A nanobody against a DUF951 domain-containing protein

The starting design was a 119-residue nanobody (VHH) that could not be placed with any confidence on its target, a DUF951 domain-containing protein from the Terrabacteria group. All structures and binding effects here were computed rather than measured.

Target: MADRPVLELWLGDVLQLRRSHPCGANTWQVVRLGADIGLVCRGCGRRVLIERRRLESRFVRFERRGDQALSAALVPVPRDSERSP

Starting design: QVQLVESGGGLVQAGGSLRLSCAASGSISNILYEGWYRQAPGKQRELVATISSGGSTVYADSVKGRFTISRDNAKNTVYLQMNSLKPEDTAVYYCRHYILPKYNLEAYWGQGTQVTVSS

Predicted starting complex, target first:
């Protein structure tokens, strides 16, 4: 439980995924939040939509965090939880 | 590069109105989100309102029904109409734009404009 952080994504996050994009890069930037997540490959600029569950299964780490306040406003949170990842 | 210039702040009595403007200049392409944030003394900066490139708007609960964000695409300017102002609205208001011209999301801040609401 303590070792399973909830993956909260913010617009502008730069994150690393386990599998490289065909261009060789493995870092992506979040450019859309919703039911699916919009990513842009930082190596070649290709844009993709990926399901949250699928993104979470490939997720390695955040390299840079985006805009939490904007992201919270765009993605409804069912409750006012403590600000924890 | 992009520069954002806010204007329209000032001193106003409670119940009054102000209209903030944020003019964008420079190499502007593919704007995704434009918005207003505010920061009161001793508090963290908070989102006030945002408008997407498609025109969808989101407001902080504290300002719903009183503030309206709008955009003039021809002038690259976003506005915040603030009505029924309260002393708790006193803050420095910052404009922010998120732009995706190529591969990287770019974010820009304005310098801020002071809004002071007297009781």
């Amino acid at each position: 439980m303590a070792d399973r952080p909830v993956l909260e994504l913010w617009l502008g996050d730069v994150l690393q995924l386990r599998r490289s994009h065909p261009c060789g890069a493995n870092t992506w930037q979040v450019v859309r939040l919703g039911a699916d997540i919009g990513l842009v490959c930082r190596g070649c600029g290709r844009r993709v939509l990926i399901e949250r569950r699928r993104l979470e299964s490939r997720f390695v780490r955040f390299e840079r965090r985006g805009d939490q306040a904007l992201s919270a406003a765009l993605v409804p949170v069912p409750r006012d939880s403590e600000r924890s990842p | 590069q992009v520069q954002l210039v806010e204007s329209g702040g000032g001193l106003v009595q409670a119940g009054g109105s102000l209209r903030l403007s944020c003019a964008a200049s420079g190499s502007i392409s593919n704007i995704l989100y434009e918005g207003w944030y505010r920061q009161a003394p001793g508090k963290q900066r908070e989102l006030v309102a945002t408008i997407s490139s498609g025109g969808s708007t989101v407001y902080a609960d504290s300002v719903k029904g009183r503030f309206t964000i709008s955009r003039d695409n021809a002038k690259n300017t976003v506005y915040l109409q603030m009505n029924s102002l309260k002393p708790e609205d006193t803050a420095v208001y910052y404009c922010r734009h998120y732009i995706l011209p190529k591969y990287n999301l770019e974010a820009y801040w304005g310098q801020g404009t002071q809004v002071t609401v007297s009781s």

Numbering runs sequentially along each chain, not by an antibody scheme. Each mutant was made from the best design so far, the incumbent, and compared with it.

1. Swapping L to E at position 32 in CDR1 and N to R at position 104 in CDR3 conferred diminished predicted binding. Neither parent nor mutant had a reliable pose, so no contact could explain the decline. The starting design remained the incumbent.

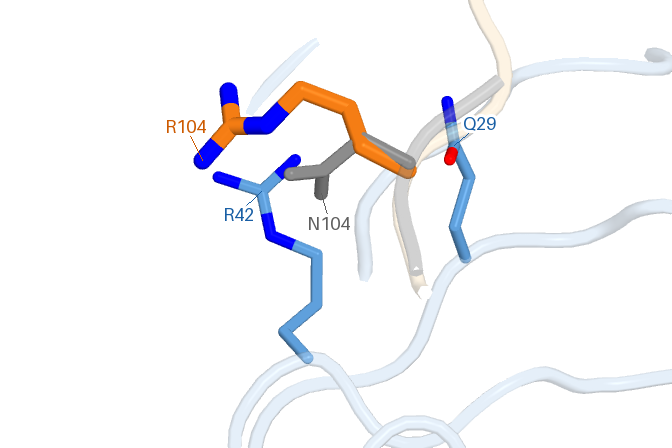
The N to R swap at position 104 with target Q29 and R42; in close-ups the old side chain is gray, the new one orange and the target's residues blue. These views use one predicted model apiece and draw its polar contacts as dashes; the text counts only contacts that most of the models share.

2. Swapping Y to H at position 98 and N to G at position 104, both in CDR3, produced a large predicted gain. A credible pose emerged, with H98 hydrogen-bonded to target D67 and lying against it and L70, while G104 grazed target Q29, V40 and R42. Histidine can donate a hydrogen bond to a carboxylate, and glycine allows a tight approach, but the credit could not be divided. Both swaps were carried forward.

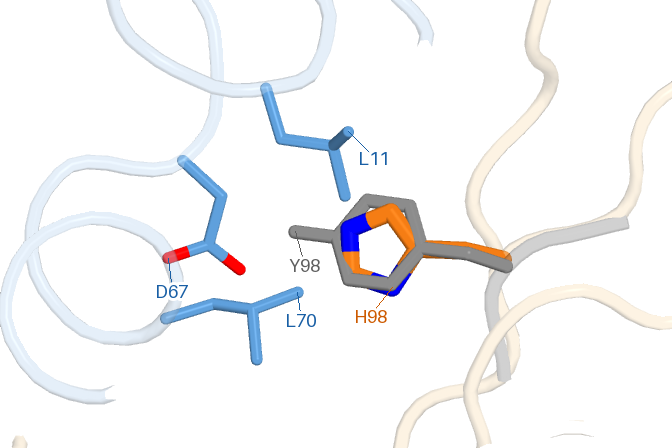
The Y to H swap at position 98 with target L11, D67 and L70.

3. With L to Q at position 100 in CDR3 came a decline in predicted binding. The leucine had rested against target V31 and R47, with a backbone hydrogen bond to R47. Glutamine kept only the V31 contact, and its amide probably suited that greasy surface less well. Leucine stayed.

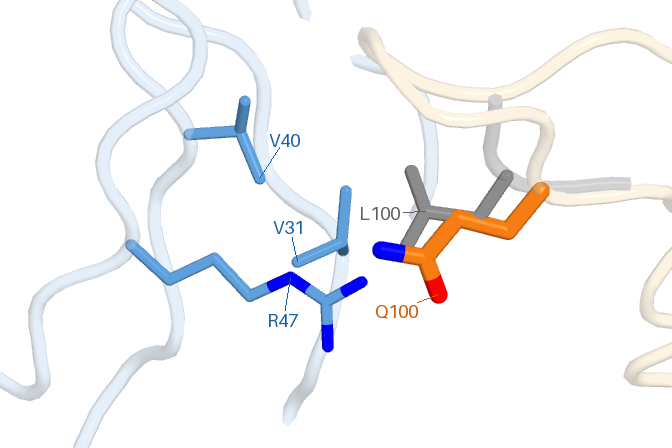
The L to Q swap at position 100 with target V31, V40 and R47.

4. For L to F at position 100, predicted affinity was lowered. The ring retained target V31 and R47 and reached V40, but the backbone hydrogen bond was gone. Extra hydrophobic bulk was apparently no substitute for fit, and the swap was dropped.

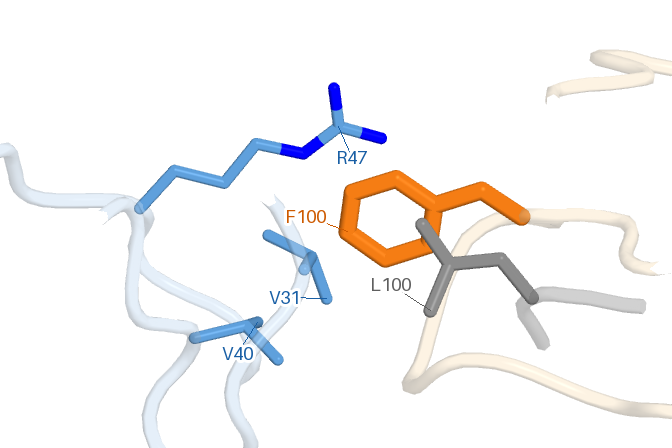
The L to F swap at position 100 with target V31, V40 and R47.

5. Swapping P to R at position 101 in CDR3 conferred improved predicted binding. Both residues merely brushed target R47, and binder L100 actually lost its backbone hydrogen bond to that residue, so the contacts did not explain the gain. Removing proline may have let the loop relax. This mutant became the incumbent.

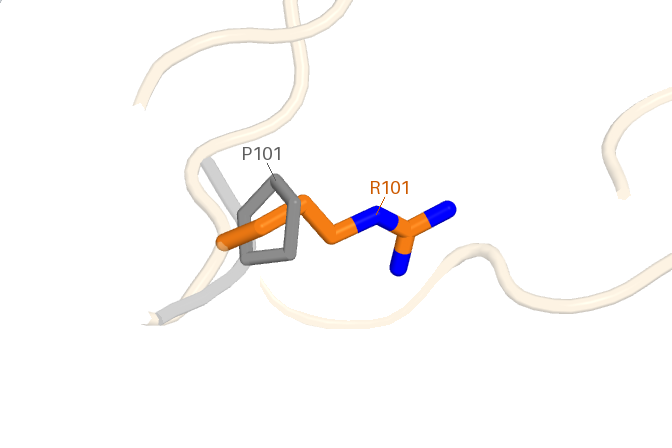
The P to R swap at position 101, with no target residue close enough to be drawn.

6. Swapping H to S at position 98 and L to F at position 100 produced a large predicted loss. H98 had sat among target L11, D67 and L70, hydrogen-bonded to D67, and L100 against V31 and R47; now no dependable pose remained. Phenylalanine alone had done less harm in an earlier background, hinting that serine was too small to replace the histidine. Neither swap was kept.

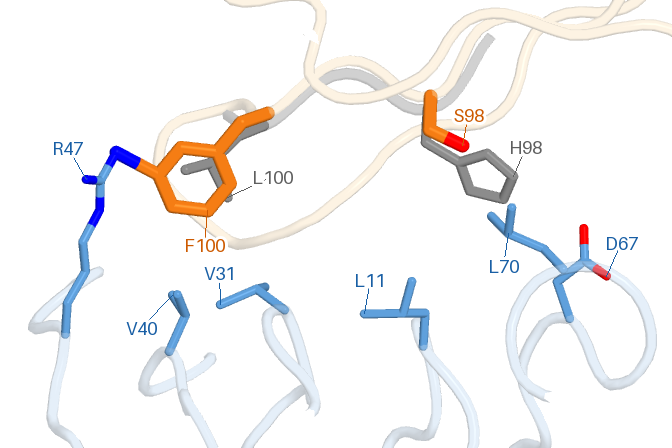
The H to S swap at position 98 and L to F at position 100, with target L11, V31, V40, R47, D67 and L70.

7. With Y to N at position 33 in CDR1 and G to D at position 104 came a steep decline in predicted binding. The pose became uncertain, and the mutant was discarded. Y33 had covered target L11, L70 and L74, a hydrophobic patch ill suited to a small amide, while aspartate added bulk and charge where glycine had skimmed Q29, V40 and R42. Either could have been responsible.

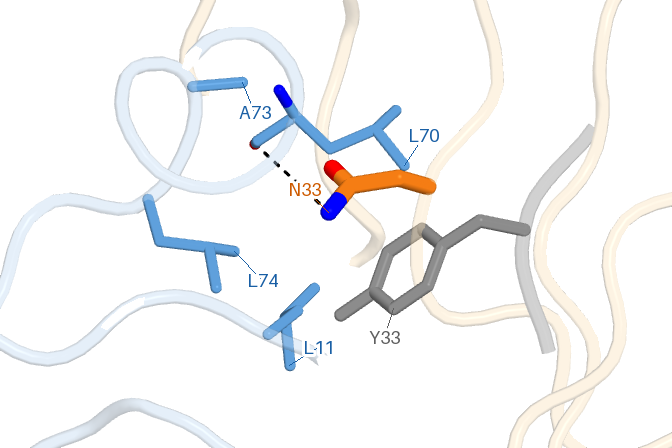
The Y to N swap at position 33 with target L11, L70, A73 and L74.

8. For V to I at position 58 in CDR2 and E to D at position 106 in CDR3, predicted affinity was raised. Valine had touched target A73, and the longer isoleucine reached L74 as well, while binder framework residue L47 gained contact with target L70. Neither acid at 106 made a lasting contact. Fuller coverage of the target helix was a plausible cause, though the swaps were not separated. Both entered the incumbent.

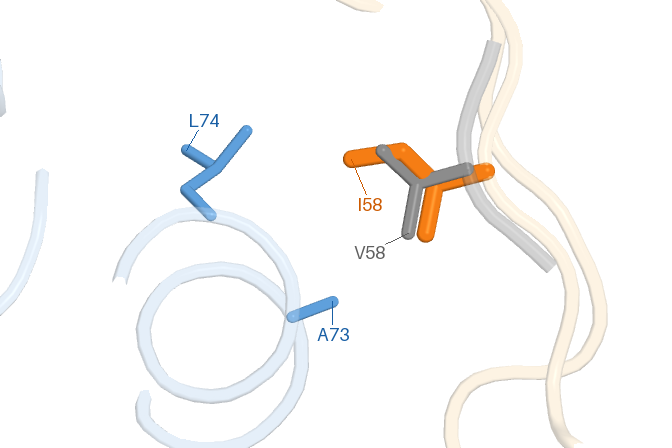
The V to I swap at position 58 with target A73 and L74.

9. Swapping K to R at position 102 in CDR3 conferred essentially no change in predicted binding. Lysine had lightly touched target V40, C44 and G45, and arginine only V40 and G45. Such glancing contact seemed indifferent to which base was present, and lysine stayed.

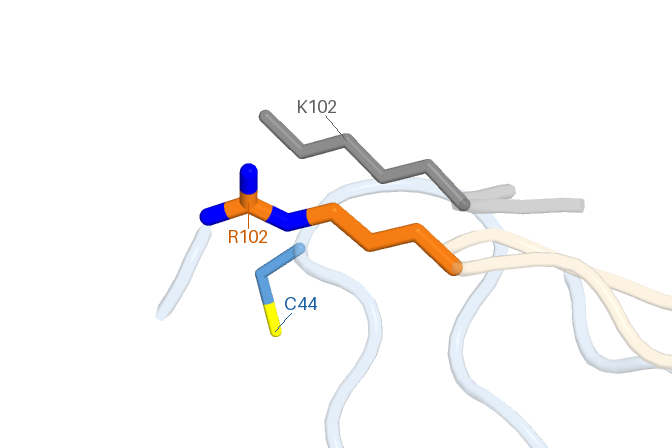
The K to R swap at position 102 with target C44.

10. Swapping E to R at position 34 in CDR1 produced no net predicted change. Neither side chain engaged the target steadily, which probably explained why even a charge reversal went unnoticed. The incumbent stood.

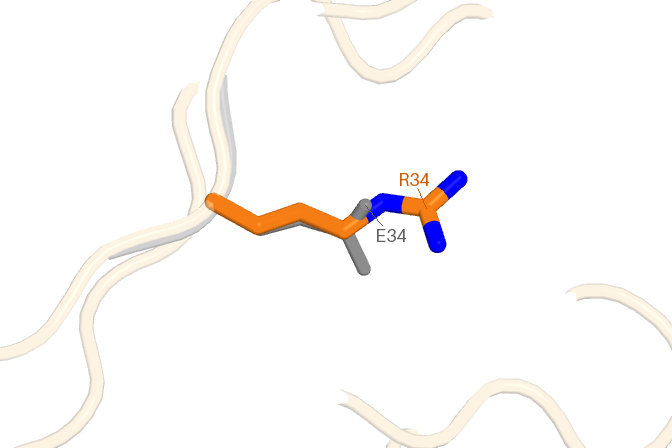
The E to R swap at position 34, with no target residue close enough to be drawn.

11. With L to I at position 100 came no real shift in predicted binding. Isoleucine held target V31 but let go of R47, while binder L32 picked up target L11. An aliphatic side chain of the same size seemed acceptable, but it offered no advantage and was not adopted.

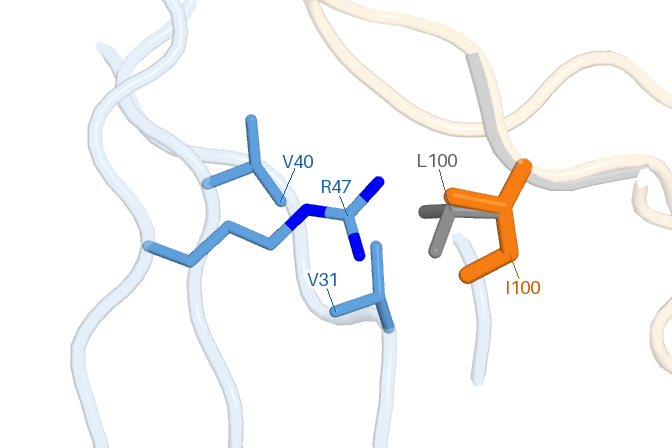
The L to I swap at position 100 with target V31, V40 and R47.

12. For L to K at position 100 and K to M at position 102, predicted affinity was lowered. Leucine's packing against target V31 and R47 gave way to a positive charge near R47, a likely repulsion, and binder H98 lost its hydrogen bond to target D67. M102 only grazed target V40 and G45, and binder L105 gained contact with V31. The blame could not be assigned firmly, and both swaps were dropped.

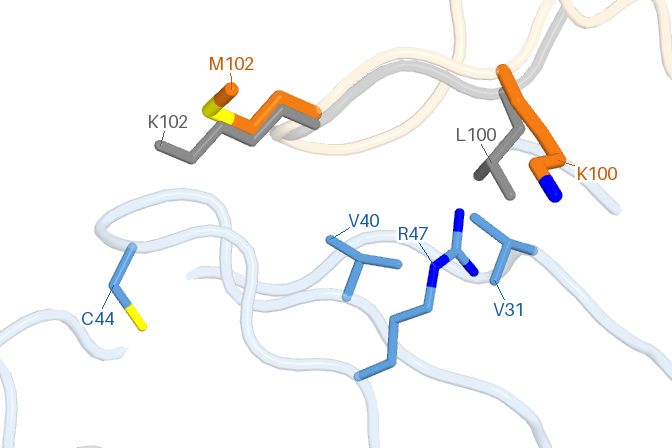
The L to K swap at position 100 and K to M at position 102, with target V31, V40, C44 and R47.

13. Swapping S to D at position 52 in CDR2 and K to R at position 102 conferred no appreciable change in predicted binding. Position 52 had no persistent partner either way, and arginine kept lysine's faint contact with target V40, C44 and G45. Both positions looked peripheral, and the incumbent stayed.

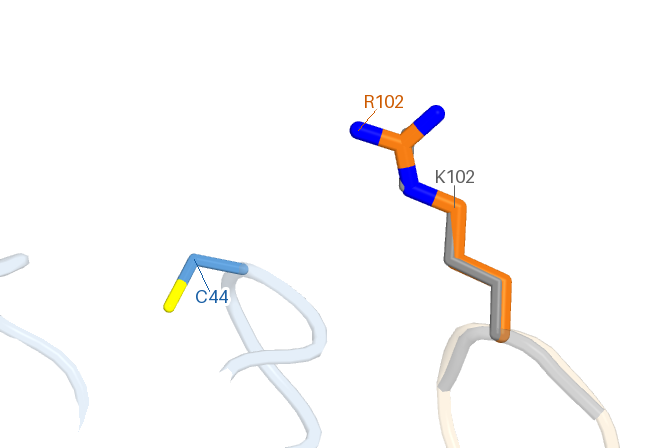
The K to R swap at position 102 with target C44.

14. Swapping R to Y at position 96 in CDR3 produced a large predicted loss. Arginine had formed a salt bridge with target D67, whereas tyrosine leaned on L70. Binder Y37 also traded its packing against target D67 for A69. Hydrophobic contact apparently could not make up for depriving the aspartate of its countercharge, so arginine was retained.

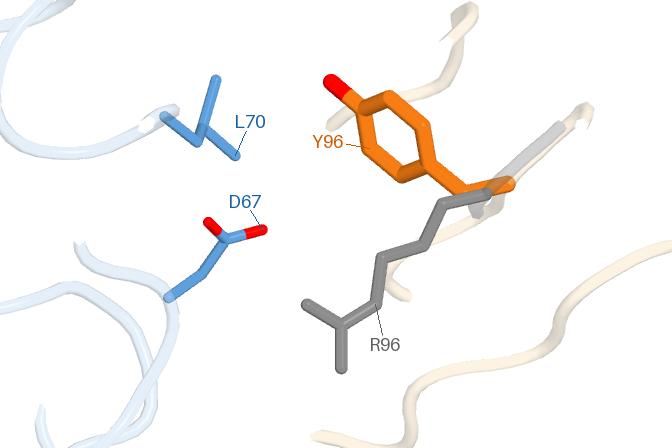
The R to Y swap at position 96 with target D67 and L70.

15. With G to L at position 104 came a steep decline in predicted binding. Leucine still brushed target Q29 and R42 but no longer V40, and binder L47 lost target L70. These modest changes hardly accounted for so large an effect; the loop may have needed glycine's small size or backbone freedom. Glycine stayed.

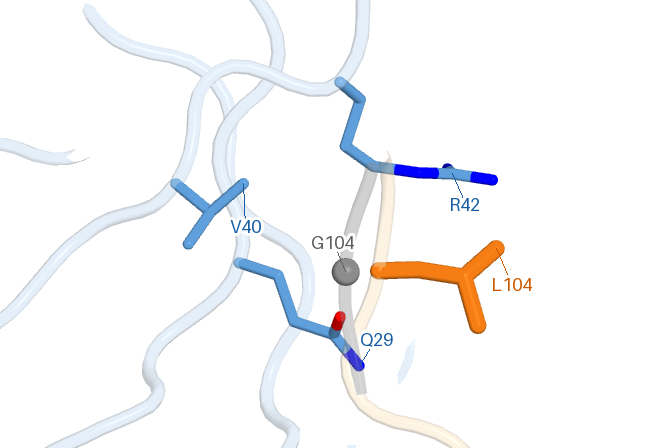
The G to L swap at position 104 with target Q29, V40 and R42.

16. For E to R at position 34 and K to R at position 102, predicted affinity was neither raised nor lowered appreciably, as with each alone. R34 found no steady partner, R102 skimmed target V40 and G45 but not C44, and binder L47 lost target L70 at no evident cost. Neither swap was adopted.

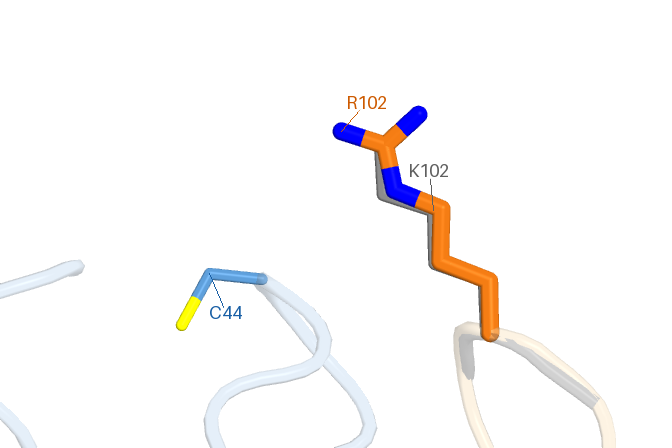
The K to R swap at position 102 with target C44.

17. Swapping L to M at position 100 and Y to W at position 103 in CDR3 conferred diminished predicted binding. Methionine preserved the contacts with target V31 and R47. Tryptophan lay along target G43, C44 and G45 as tyrosine had, and added a backbone hydrogen bond to R42. Nothing in these contacts explained the loss, and the pair was set aside.

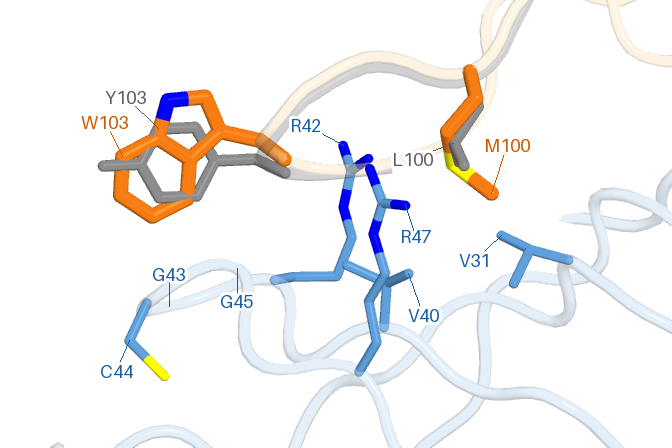
The L to M swap at position 100 and Y to W at position 103, with target V31, V40, R42, G43, C44, G45 and R47.

18. Swapping L to I at position 100 and R to Y at position 101 produced a predicted loss. Isoleucine retained target V31 and R47, tyrosine grazed R47 as arginine had, and binder L32 gained target L11. Since isoleucine alone had been neutral, suspicion fell on position 101, though the contacts gave no reason. The incumbent was unchanged.

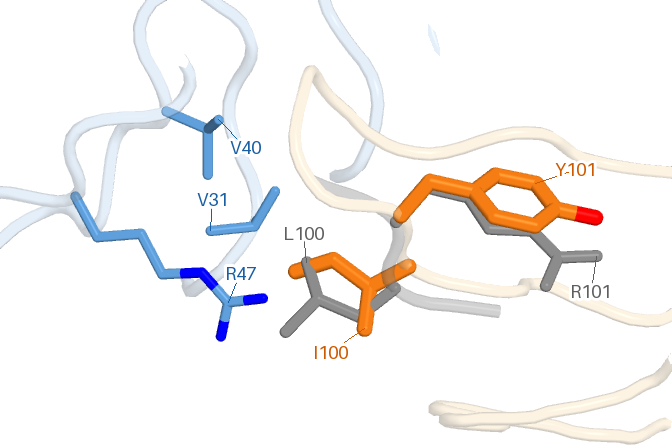
The L to I swap at position 100 and R to Y at position 101, with target V31, V40 and R47.

19. With Y to R at position 33 and R to G at position 96 came a steep decline in predicted binding. R33 kept only L70 of the target's L11, L70 and L74 patch, G96 gave up the salt bridge to D67, and binder H98 lost target L11. New contacts from binder Y37 to target A69 and L70, and from binder L47 to target A73, did not compensate. Both swaps probably hurt, and neither was kept.

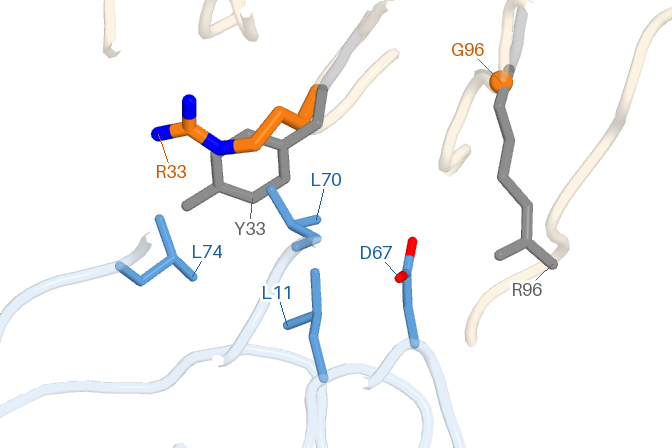
The Y to R swap at position 33 and R to G at position 96, with target L11, D67, L70 and L74.

The best design overall was mutant 8, which carried I58, H98, R101, G104 and D106. It had a confidently modelled interface and was predicted to bind far better than the start.

Final design: QVQLVESGGGLVQAGGSLRLSCAASGSISNILYEGWYRQAPGKQRELVATISSGGSTIYADSVKGRFTISRDNAKNTVYLQMNSLKPEDTAVYYCRHHILRKYGLDAYWGQGTQVTVSS

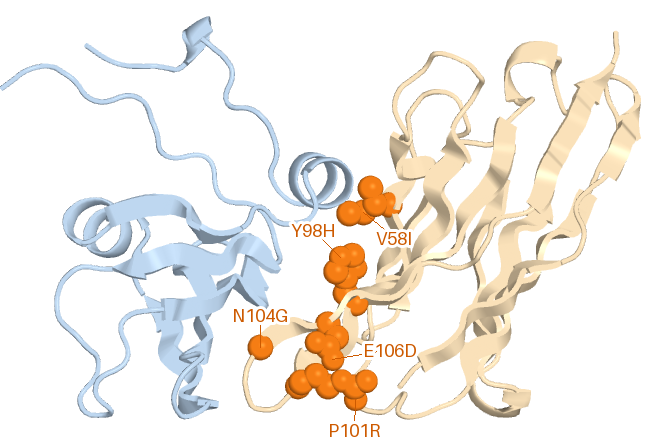
The whole final complex, with the target pale blue, the binder pale orange and the side chains that differ from the start as orange spheres.

The predictions favored a binder that gave target D67 both a countercharge and hydrogen bonds: a salt bridge from R96, and hydrogen bonds from H98 and framework Y37. Beside this, they favored hydrophobic cover for target L11 and the helical residues A69, L70, A73 and L74, supplied by the binder's aromatic Y33 together with L47, T50 and I58.

Along the target's strands and the adjoining loop, the favored CDR3 had leucine or isoleucine at 100 against V31, tyrosine at 103 over G43 to G45, and glycine at 104. Binder L105 touched target L11 and made a backbone hydrogen bond to Q29. Arginine was preferred to proline, and probably to tyrosine, at 101, for reasons the contacts left unclear. Binder positions 34, 52 and 102 tolerated the charged swaps tried.

The predictions argued against removing R96, adding bulk at 104, or placing a polar or aromatic residue at 100. Less certainly, since these swaps came only in pairs, they disfavored replacing Y33 or H98 and putting a positive charge at 100 beside target R47.